# A minibinder against a Secretin/TonB short N-terminal domain

The binder covers a surface made of a charged helix, short stretches of strand bearing aromatic side chains, and loops that mix acidic, basic and greasy residues. This surface belongs to a Secretin/TonB short N-terminal domain-containing protein from Planctomycetia, and the sequence here may be just one domain of it. Every structure and every effect on binding described below is computed by a model, not measured.

The target: MRTVPFAGLFGALLALAAAHHAPARAQAPKDAPKLVVKDTPAAEFTRTKALKVKVTAEFTEVKLGEILKEFAHLAEEKTDEPLMLAYGEGFPFAKKVTFKATNVTLEAALDALLKKAGGTLGYVVVSKDGDKYDGWVRLTATGERGVETPPPGAAEEAEAAARLGLAKKLIDAKKPASAKPVLEIVARTYPGTRAGAEAKALLEKLVKEMEKE

The starting binder, 75 residues long: DEYQRLLNRFEKAYEDYKKAKAKSKKSKKAKAKFKDARRELLNAFYDFQLFVLEQGNSIEYKEKLDELQTEAFSN

Predicted structure:
């Protein structure tokens, strides 16, 4: 018997999304159902608990790496679980920064800190079952923000490609308004696939063309 | 040297962490000692990680960092 663990995860992710979407209730009639790729339990904890703790801290000319260490400490105090950090190539951990955060989420404080420290800085949460960095925050010098997932499998690529093909046919048929929601679904549902990345790029182009008209 | 100092700090912290974890459910004091040992282990690891980055991520140091991460934090 193959009981589908994905059904339980979809339910859990939808519940978490509802907790964070009080303003989004006013927006939602055209949104396709958000089928989110399953986070690992460690990545889910990092994204929904550790990064959501409220922090208050002030730093004057402190090395970025030391500030980030203090952020990890503050998250651990609130969650009783370590927040693990990894540093990507070229991350300027020795750069001194002056920074203040007052009762904001750690996620918001981290975004503001990295923007102040450099325009190309970012982070991802690793969501890769079995990976030694699963659930870690990886600091990057390449401006990434989001979740680092395993490469998609052949079936997922094929699903994304088929849906992208439908959207392209609608565009070729001069029906961009019909193509838009299909591109949105592909980009949101299959973000790690080649087709998902292409759908995002086409969506951005399509929206610009529709706004000119 | 700095490498050996950091490695010794990590190894001591990891042994202390294992002992404190084994006792952590026996009392509030034992749980507090476990949290202190965990904090020191994390600090020792972070300091080693930063040292490796400062040395340009040499293959030898990166391999040691991966070994320590696997030993202390895998599973």
């Amino acid at each position: 018997m193959r009981t589908v663990p994905f059904a339980g995860l979809f339910g859990a992710l939808l519940a978490l999304a509802a907790a964070h979407h009080a303003p989004a209730r006013a927006q939602a009639p055209k949104d396709a159902p958000k089928l989110v790729v399953k986070d690992t339990p460690a990545a889910e904890f990092t994204r929904t608990k550790a990064l959501k703790v409220k922090v208050t801290a002030e730093f004057t000319e402190v090395k970025l790496g030391e500030i980030l260490k203090e952020f990890a400490h503050l998250a651990e105090e609130k969650t009783d679980e370590p927040l693990m950090l990894a540093y990507g190539e070229g991350f300027p951990f020795a750069k001194k920064v002056t920074f203040k955060a007052t009762n904001v989420t750690l996620e918001a404080a981290l975004d503001a800190l990295l923007k102040k420290a450099g325009g190309t800085l970012g982070y991802v949460v690793v969501s890769k079952d079995g990976d030694k960095y699963d659930g870690w925050v990886r600091l990057t010098a390449t401006g990434e923000r989001g979740v680092e997932t395993p490469p998609p499998g052949a079936a997922e690529e094929a699903e994304a490609a088929a849906r992208l093909g439908l959207a392209k046919k609608l565009i070729d048929a001069k029906k961009p308004a019909s193509a838009k929601p299909v591109l949105e679904i592909v980009a949101r549902t299959y973000p790690g696939t080649r087709a998902g990345a292409e759908a995002k790029a086409l969506l951005e182009k399509l929206v610009k063309e529709m706004e000119k008209e | 040297d700095e490498y050996q100092r950091l490695l010794n700090r990590f190894e001591k912290a990891y042994e202390d962490y294992k002992k404190a974890k084994a006792k952590s459910k026996k009392s509030k004091k034992a749980k507090a000692k476990f949290k202190d040992a965990r904090r020191e282990l994390l600090n020792a690891f972070y300091d080693f990680q930063l040292f490796v980055l400062e040395q340009g991520n040499s293959i030898e140091y990166k391999e040691k960092l991966d070994e320590l991460q696997t030993e202390a934090f895998s599973n």

The binder meets the target with its second and third helices. Each mutant is made from the running best, initially this starting design, and compared with it.

## Around the target's Phe93 and the binder's third helix

What does threonine in place of Leu53 do?

The mutant ranks about the same. Leucine, on the binder's second helix, rests against the target's Tyr87 and Phe93, while the shorter threonine reaches only Phe93. The binder's Gln69 also loses its hydrogen bond to the target's Tyr133. Neither contact seems essential, and the starting design stays the running best.

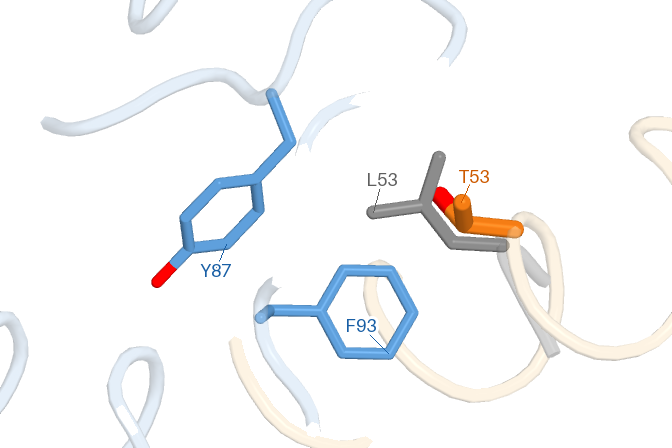
Threonine in place of Leu53 near Tyr87 and Phe93, with the old side chain gray, the new one orange and the target's residues blue. These views use one predicted model apiece and draw its polar contacts as dashes; the text goes by what most predictions agree on, which may be fewer bonds.

How does the binder fare with aspartate in place of Glu54?

Its ranking hardly moves. Glutamate, near the end of the second helix, lies against the target's Phe93. Aspartate keeps the charge but is one carbon shorter and only grazes the ring, and the binder shifts on the target. The mutation is not kept.

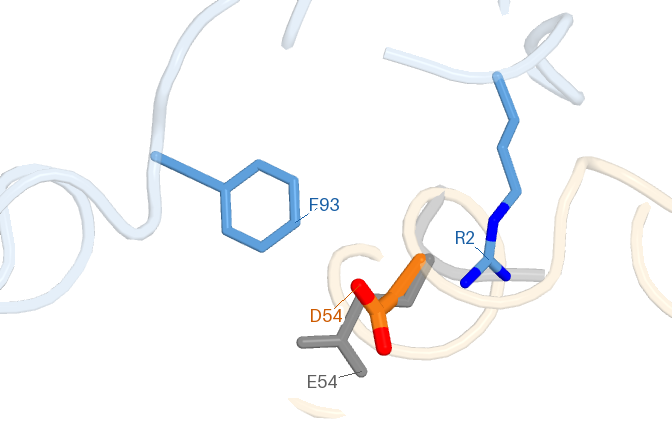
Aspartate in place of Glu54, with the old binder overlaid on the new pose and the target's Arg2 and Phe93 drawn.

What follows from glutamate in place of Lys62?

The model sees no real difference. Neither side chain at this third-helix position makes lasting contact with the target, which probably explains why reversing the charge is tolerated. The binder's Gln69 again lets go of its hydrogen bond to the target's Tyr133. Lysine stays.

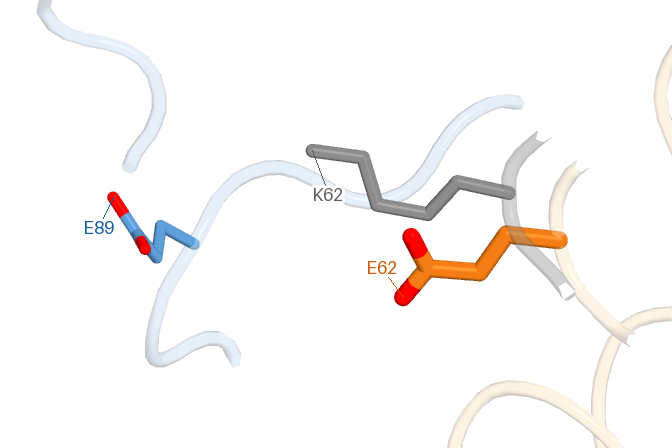
Glutamate in place of Lys62, shown with the target's Glu89.

## Along the target's charged helix

What happens with leucine in place of Tyr46?

This mutant ranks level with the running best. Tyrosine, midway along the second helix, leans on the target's Lys69 and hydrogen-bonds to the backbone of Leu83. Leucine cannot make that bond, but it touches both Lys69 and Leu85. Elsewhere, the binder's Phe73 gains contact with the target's Trp136, while the binder's Arg38 loses its salt bridge to Asp80 and its Gln69 the bond to Tyr133. Gains and losses may cancel, and the starting design remains in place.

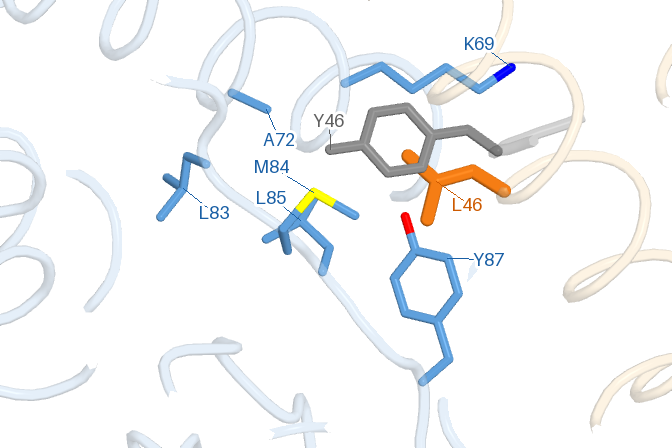
Leucine in place of Tyr46 among the target's Lys69, Ala72, Leu83, Met84, Leu85 and Tyr87.

What is the effect of lysine in place of Arg39?

By the model, binding is about as likely as before. Both long, positive side chains lie against the target's His73, so arginine's particular tip seems unnecessary. The binder's Gln69 loses its side-chain packing with the target's Lys132 and its bond to Tyr133. Arginine is retained.

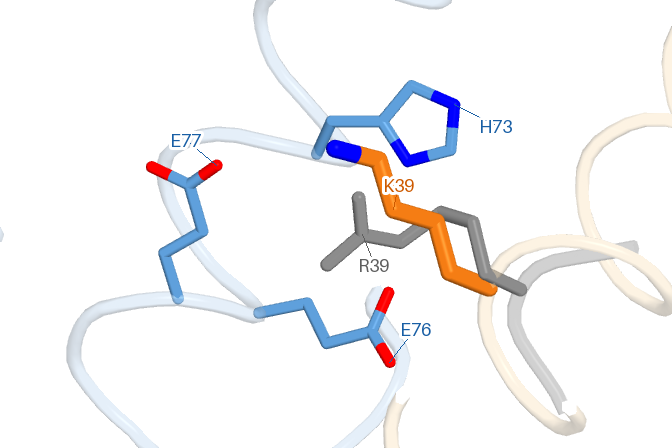
Lysine in place of Arg39 beside the target's His73, Glu76 and Glu77.

And lysine in place of Arg38?

Again the ranking is essentially unchanged. Arginine forms salt bridges with the target's Glu76 and Asp80, bonds to the Asp80 backbone and touches Pro82. Lysine keeps the backbone bond and merely rests against Glu76. The binder's Gln69 loosens as in the previous mutant, but its Asn43 and Leu50 pick up contacts with the target's His73 and Gly65, respectively. These may offset the lost salt bridges. The mutation is set aside.

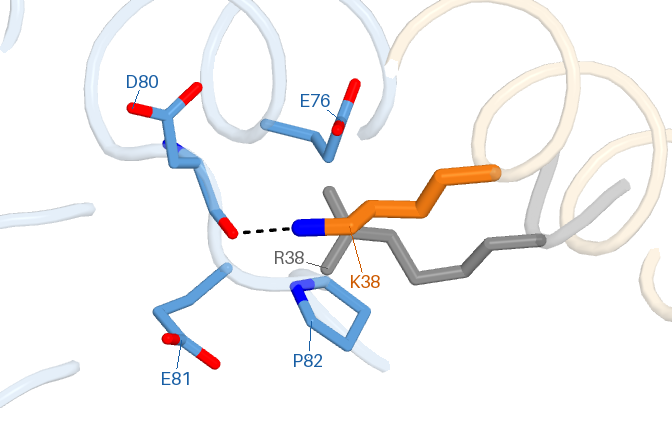
Lysine in place of Arg38, with the target's Glu76, Asp80, Glu81 and Pro82.

What comes of aspartate in place of Asn43?

It leaves the ranking much as it is. Asparagine, on the second helix, only brushes the target's Lys69, whereas aspartate accepts a hydrogen bond from His73. An exposed polar bond competes with water, which may be why it adds little. The starting design is still the running best.

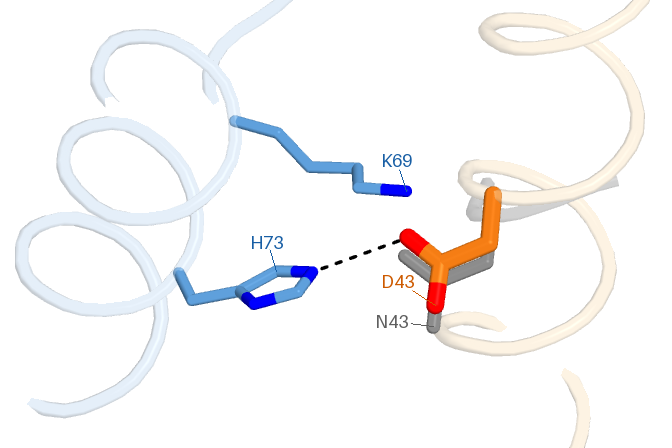
Aspartate in place of Asn43 near the target's Lys69 and His73.

## The target's strand and the loop before it

How does isoleucine in place of Gln49 fare?

The mutant ranks worse and is dropped. Glutamine reaches from the second helix to hydrogen-bond with the backbone of the target's Leu85 and Tyr87, and also lies against Tyr87. With isoleucine, the model cannot place the binder reliably, so the new contacts are unknown. A plausible reason is that a hydrocarbon side chain covers the strand's polar backbone without offering it a bonding partner.

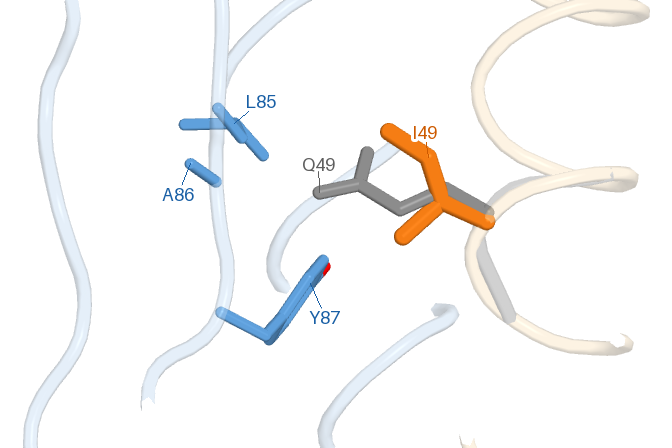
Isoleucine in place of Gln49, overlaid on the earlier design's pose, with the target's Leu85, Ala86 and Tyr87.

What does glutamate in place of Lys35 do?

It makes binding less likely, by the model. Lysine, early in the second helix, forms a salt bridge with the target's Asp80, and glutamate puts a negative charge beside that same acid. The binder's Gln69 also loses its packing with the target's Lys132. Turning attraction into repulsion is the likely cost, and lysine stays.

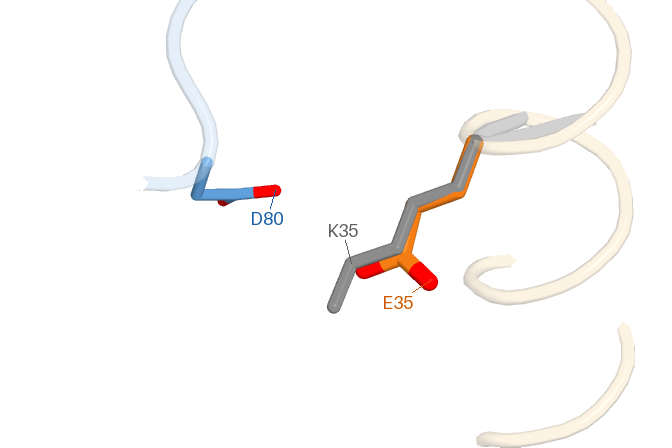
Glutamate in place of Lys35 next to the target's Asp80, with the old binder overlaid on the new pose.

What happens with alanine in place of Leu50?

This mutant ranks far better and becomes the running best. Leucine sits against the target's Tyr87 and Phe93, and alanine still touches both with just a methyl group. The binder's Tyr46 gains a hydrogen bond to the backbone of the target's Leu85, and its Phe73 reaches Trp136. In exchange, the binder's Arg38 loses its salt bridge to Asp80, its Leu42 leaves Pro82, and its Gln69 loses the bond to Tyr133. Leucine may be too bulky here, with alanine letting the second helix settle more comfortably against the rings.

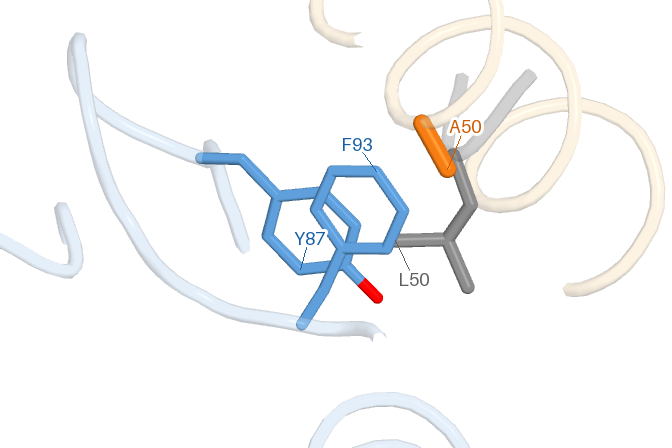
Alanine in place of Leu50, facing the target's Tyr87 and Phe93.

## Near the target's Lys69, Glu89 and Trp136

With Ala50 present, what does aspartate in place of Asn43 do?

The ranking holds steady once more. Aspartate now rests against the target's Lys69, which asparagine only skims, but no salt bridge appears despite the opposite charges. This position seems indifferent between amide and acid, and asparagine stays.

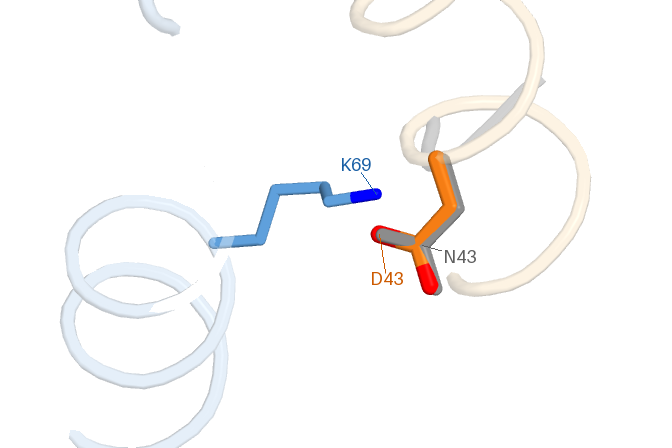
Aspartate in place of Asn43 beside the target's Lys69.

What about arginine in place of Lys62?

The two designs rank alike. Like lysine and glutamate, arginine finds no stable partner on the target, so this third-helix position appears to lie outside the working interface. The running best is unchanged.

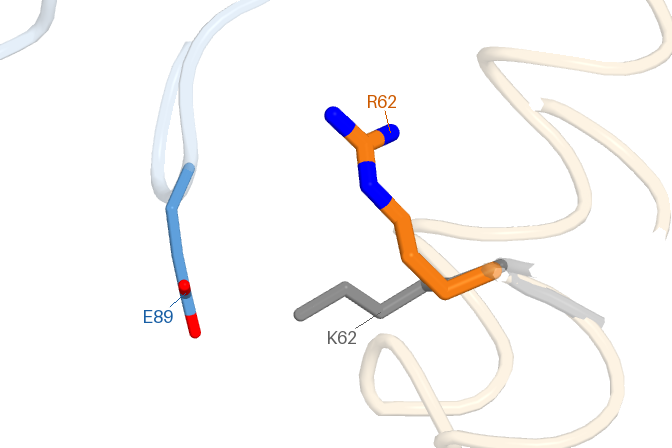
Arginine in place of Lys62, shown with the target's Glu89.

What is the effect of tyrosine in place of Phe73?

The model rates this mutant less likely to bind. Phenylalanine, near the end of the third helix, nestles against the target's Met84 and Trp136, while tyrosine keeps only Met84. The binder's Arg38 regains its salt bridge and backbone bond to the target's Asp80, but that does not compensate. The added hydroxyl probably fits poorly in this greasy spot. Phenylalanine is kept.

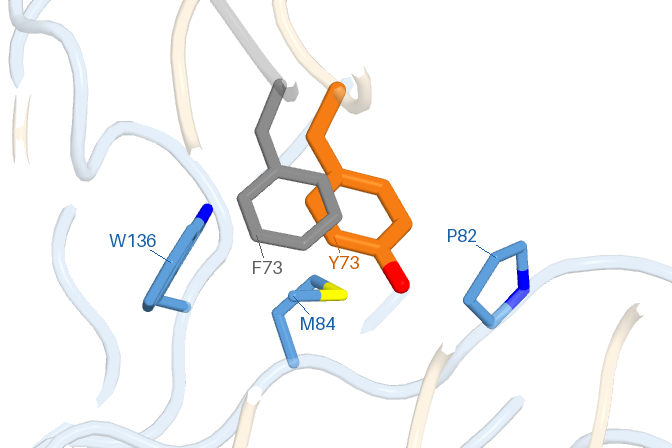
Tyrosine in place of Phe73, with the target's Pro82, Met84 and Trp136.

## The binder's second helix and the loop after it

How does leucine in place of Tyr46 fare alongside Ala50?

Here it ranks better and takes over as the running best. Tyrosine touches the target's Lys69 and Leu85 and bonds to the backbone of Leu83 and Leu85. Leucine gives up those bonds, keeps the packing and adds Tyr87. The binder's Gln49 loses its bond to the Leu85 backbone, and its Arg9 comes near the target's like-charged Lys69.

The same mutation makes no difference alongside Leu50, where it does not reach Tyr87. The smaller Ala50 may therefore make room for a closer hydrophobic fit.

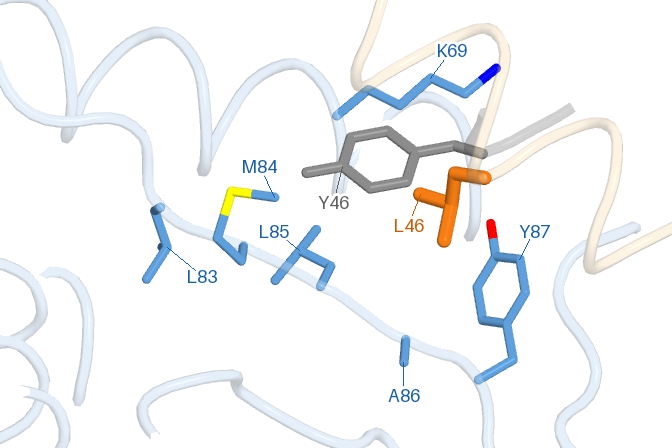
Leucine in place of Tyr46 among the target's Lys69, Leu83, Met84, Leu85, Ala86 and Tyr87.

What comes of asparagine in place of Ser58?

Binding becomes more likely, by the model, and the mutation is carried forward. The position lies in the loop between the binder's second and third helices, where neither side chain keeps contact with the target. The binder's Arg9 is no longer close to the target's Lys69, which may ease repulsion, but direct contacts do not explain the gain.

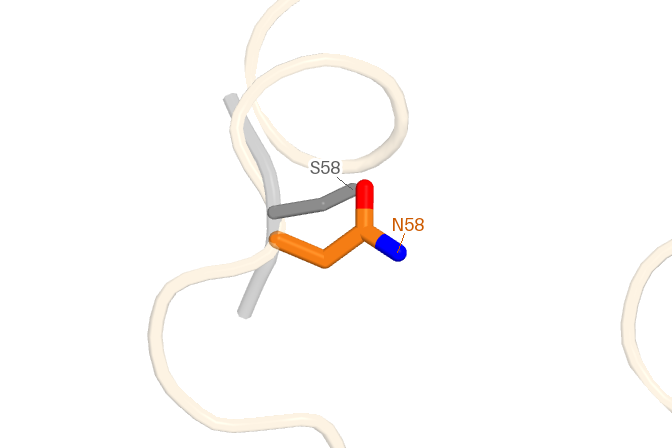
Asparagine in place of Ser58, with no target residue near enough to draw.

## The interface as a whole

The best design carries Leu46, Ala50 and Asn58. It ranks far better than the start, and the model is confident in its interface.

Its sequence: DEYQRLLNRFEKAYEDYKKAKAKSKKSKKAKAKFKDARRELLNAFLDFQAFVLEQGNNIEYKEKLDELQTEAFSN

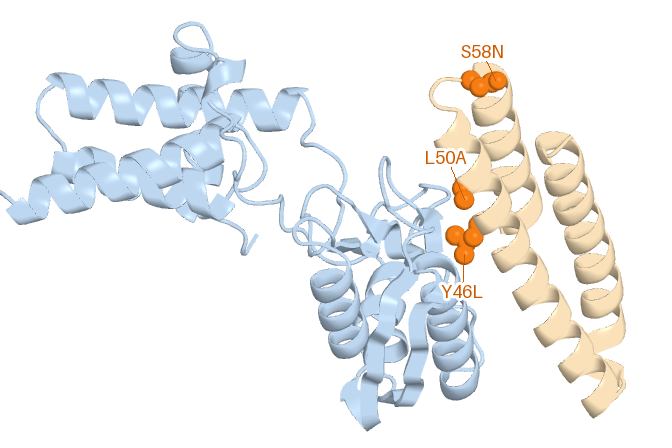
The final complex, with the target pale blue, the binder pale orange and the side chains that differ from the start as orange spheres.

The predictions favor a close hydrophobic fit over the target's Leu85, Tyr87 and Phe93, with a small alanine at binder position 50 and, alongside it, leucine at 46. They favor glutamine at 49 to bond with the target's strand backbone, phenylalanine at 73 against Met84 and Trp136, and a positive side chain at 35 facing Asp80. Asparagine at 58 is preferred for reasons that remain unclear.

The binder's Leu42, Phe45, Asp47, Asp66 and Gln69 also contact the target but are untested, while positions 38, 39, 43, 53, 54 and 62 tolerate the mutations tried. The predictions advise against leucine's bulk at 50, a hydrocarbon such as isoleucine at 49, an added hydroxyl at 73 and a negative charge at 35.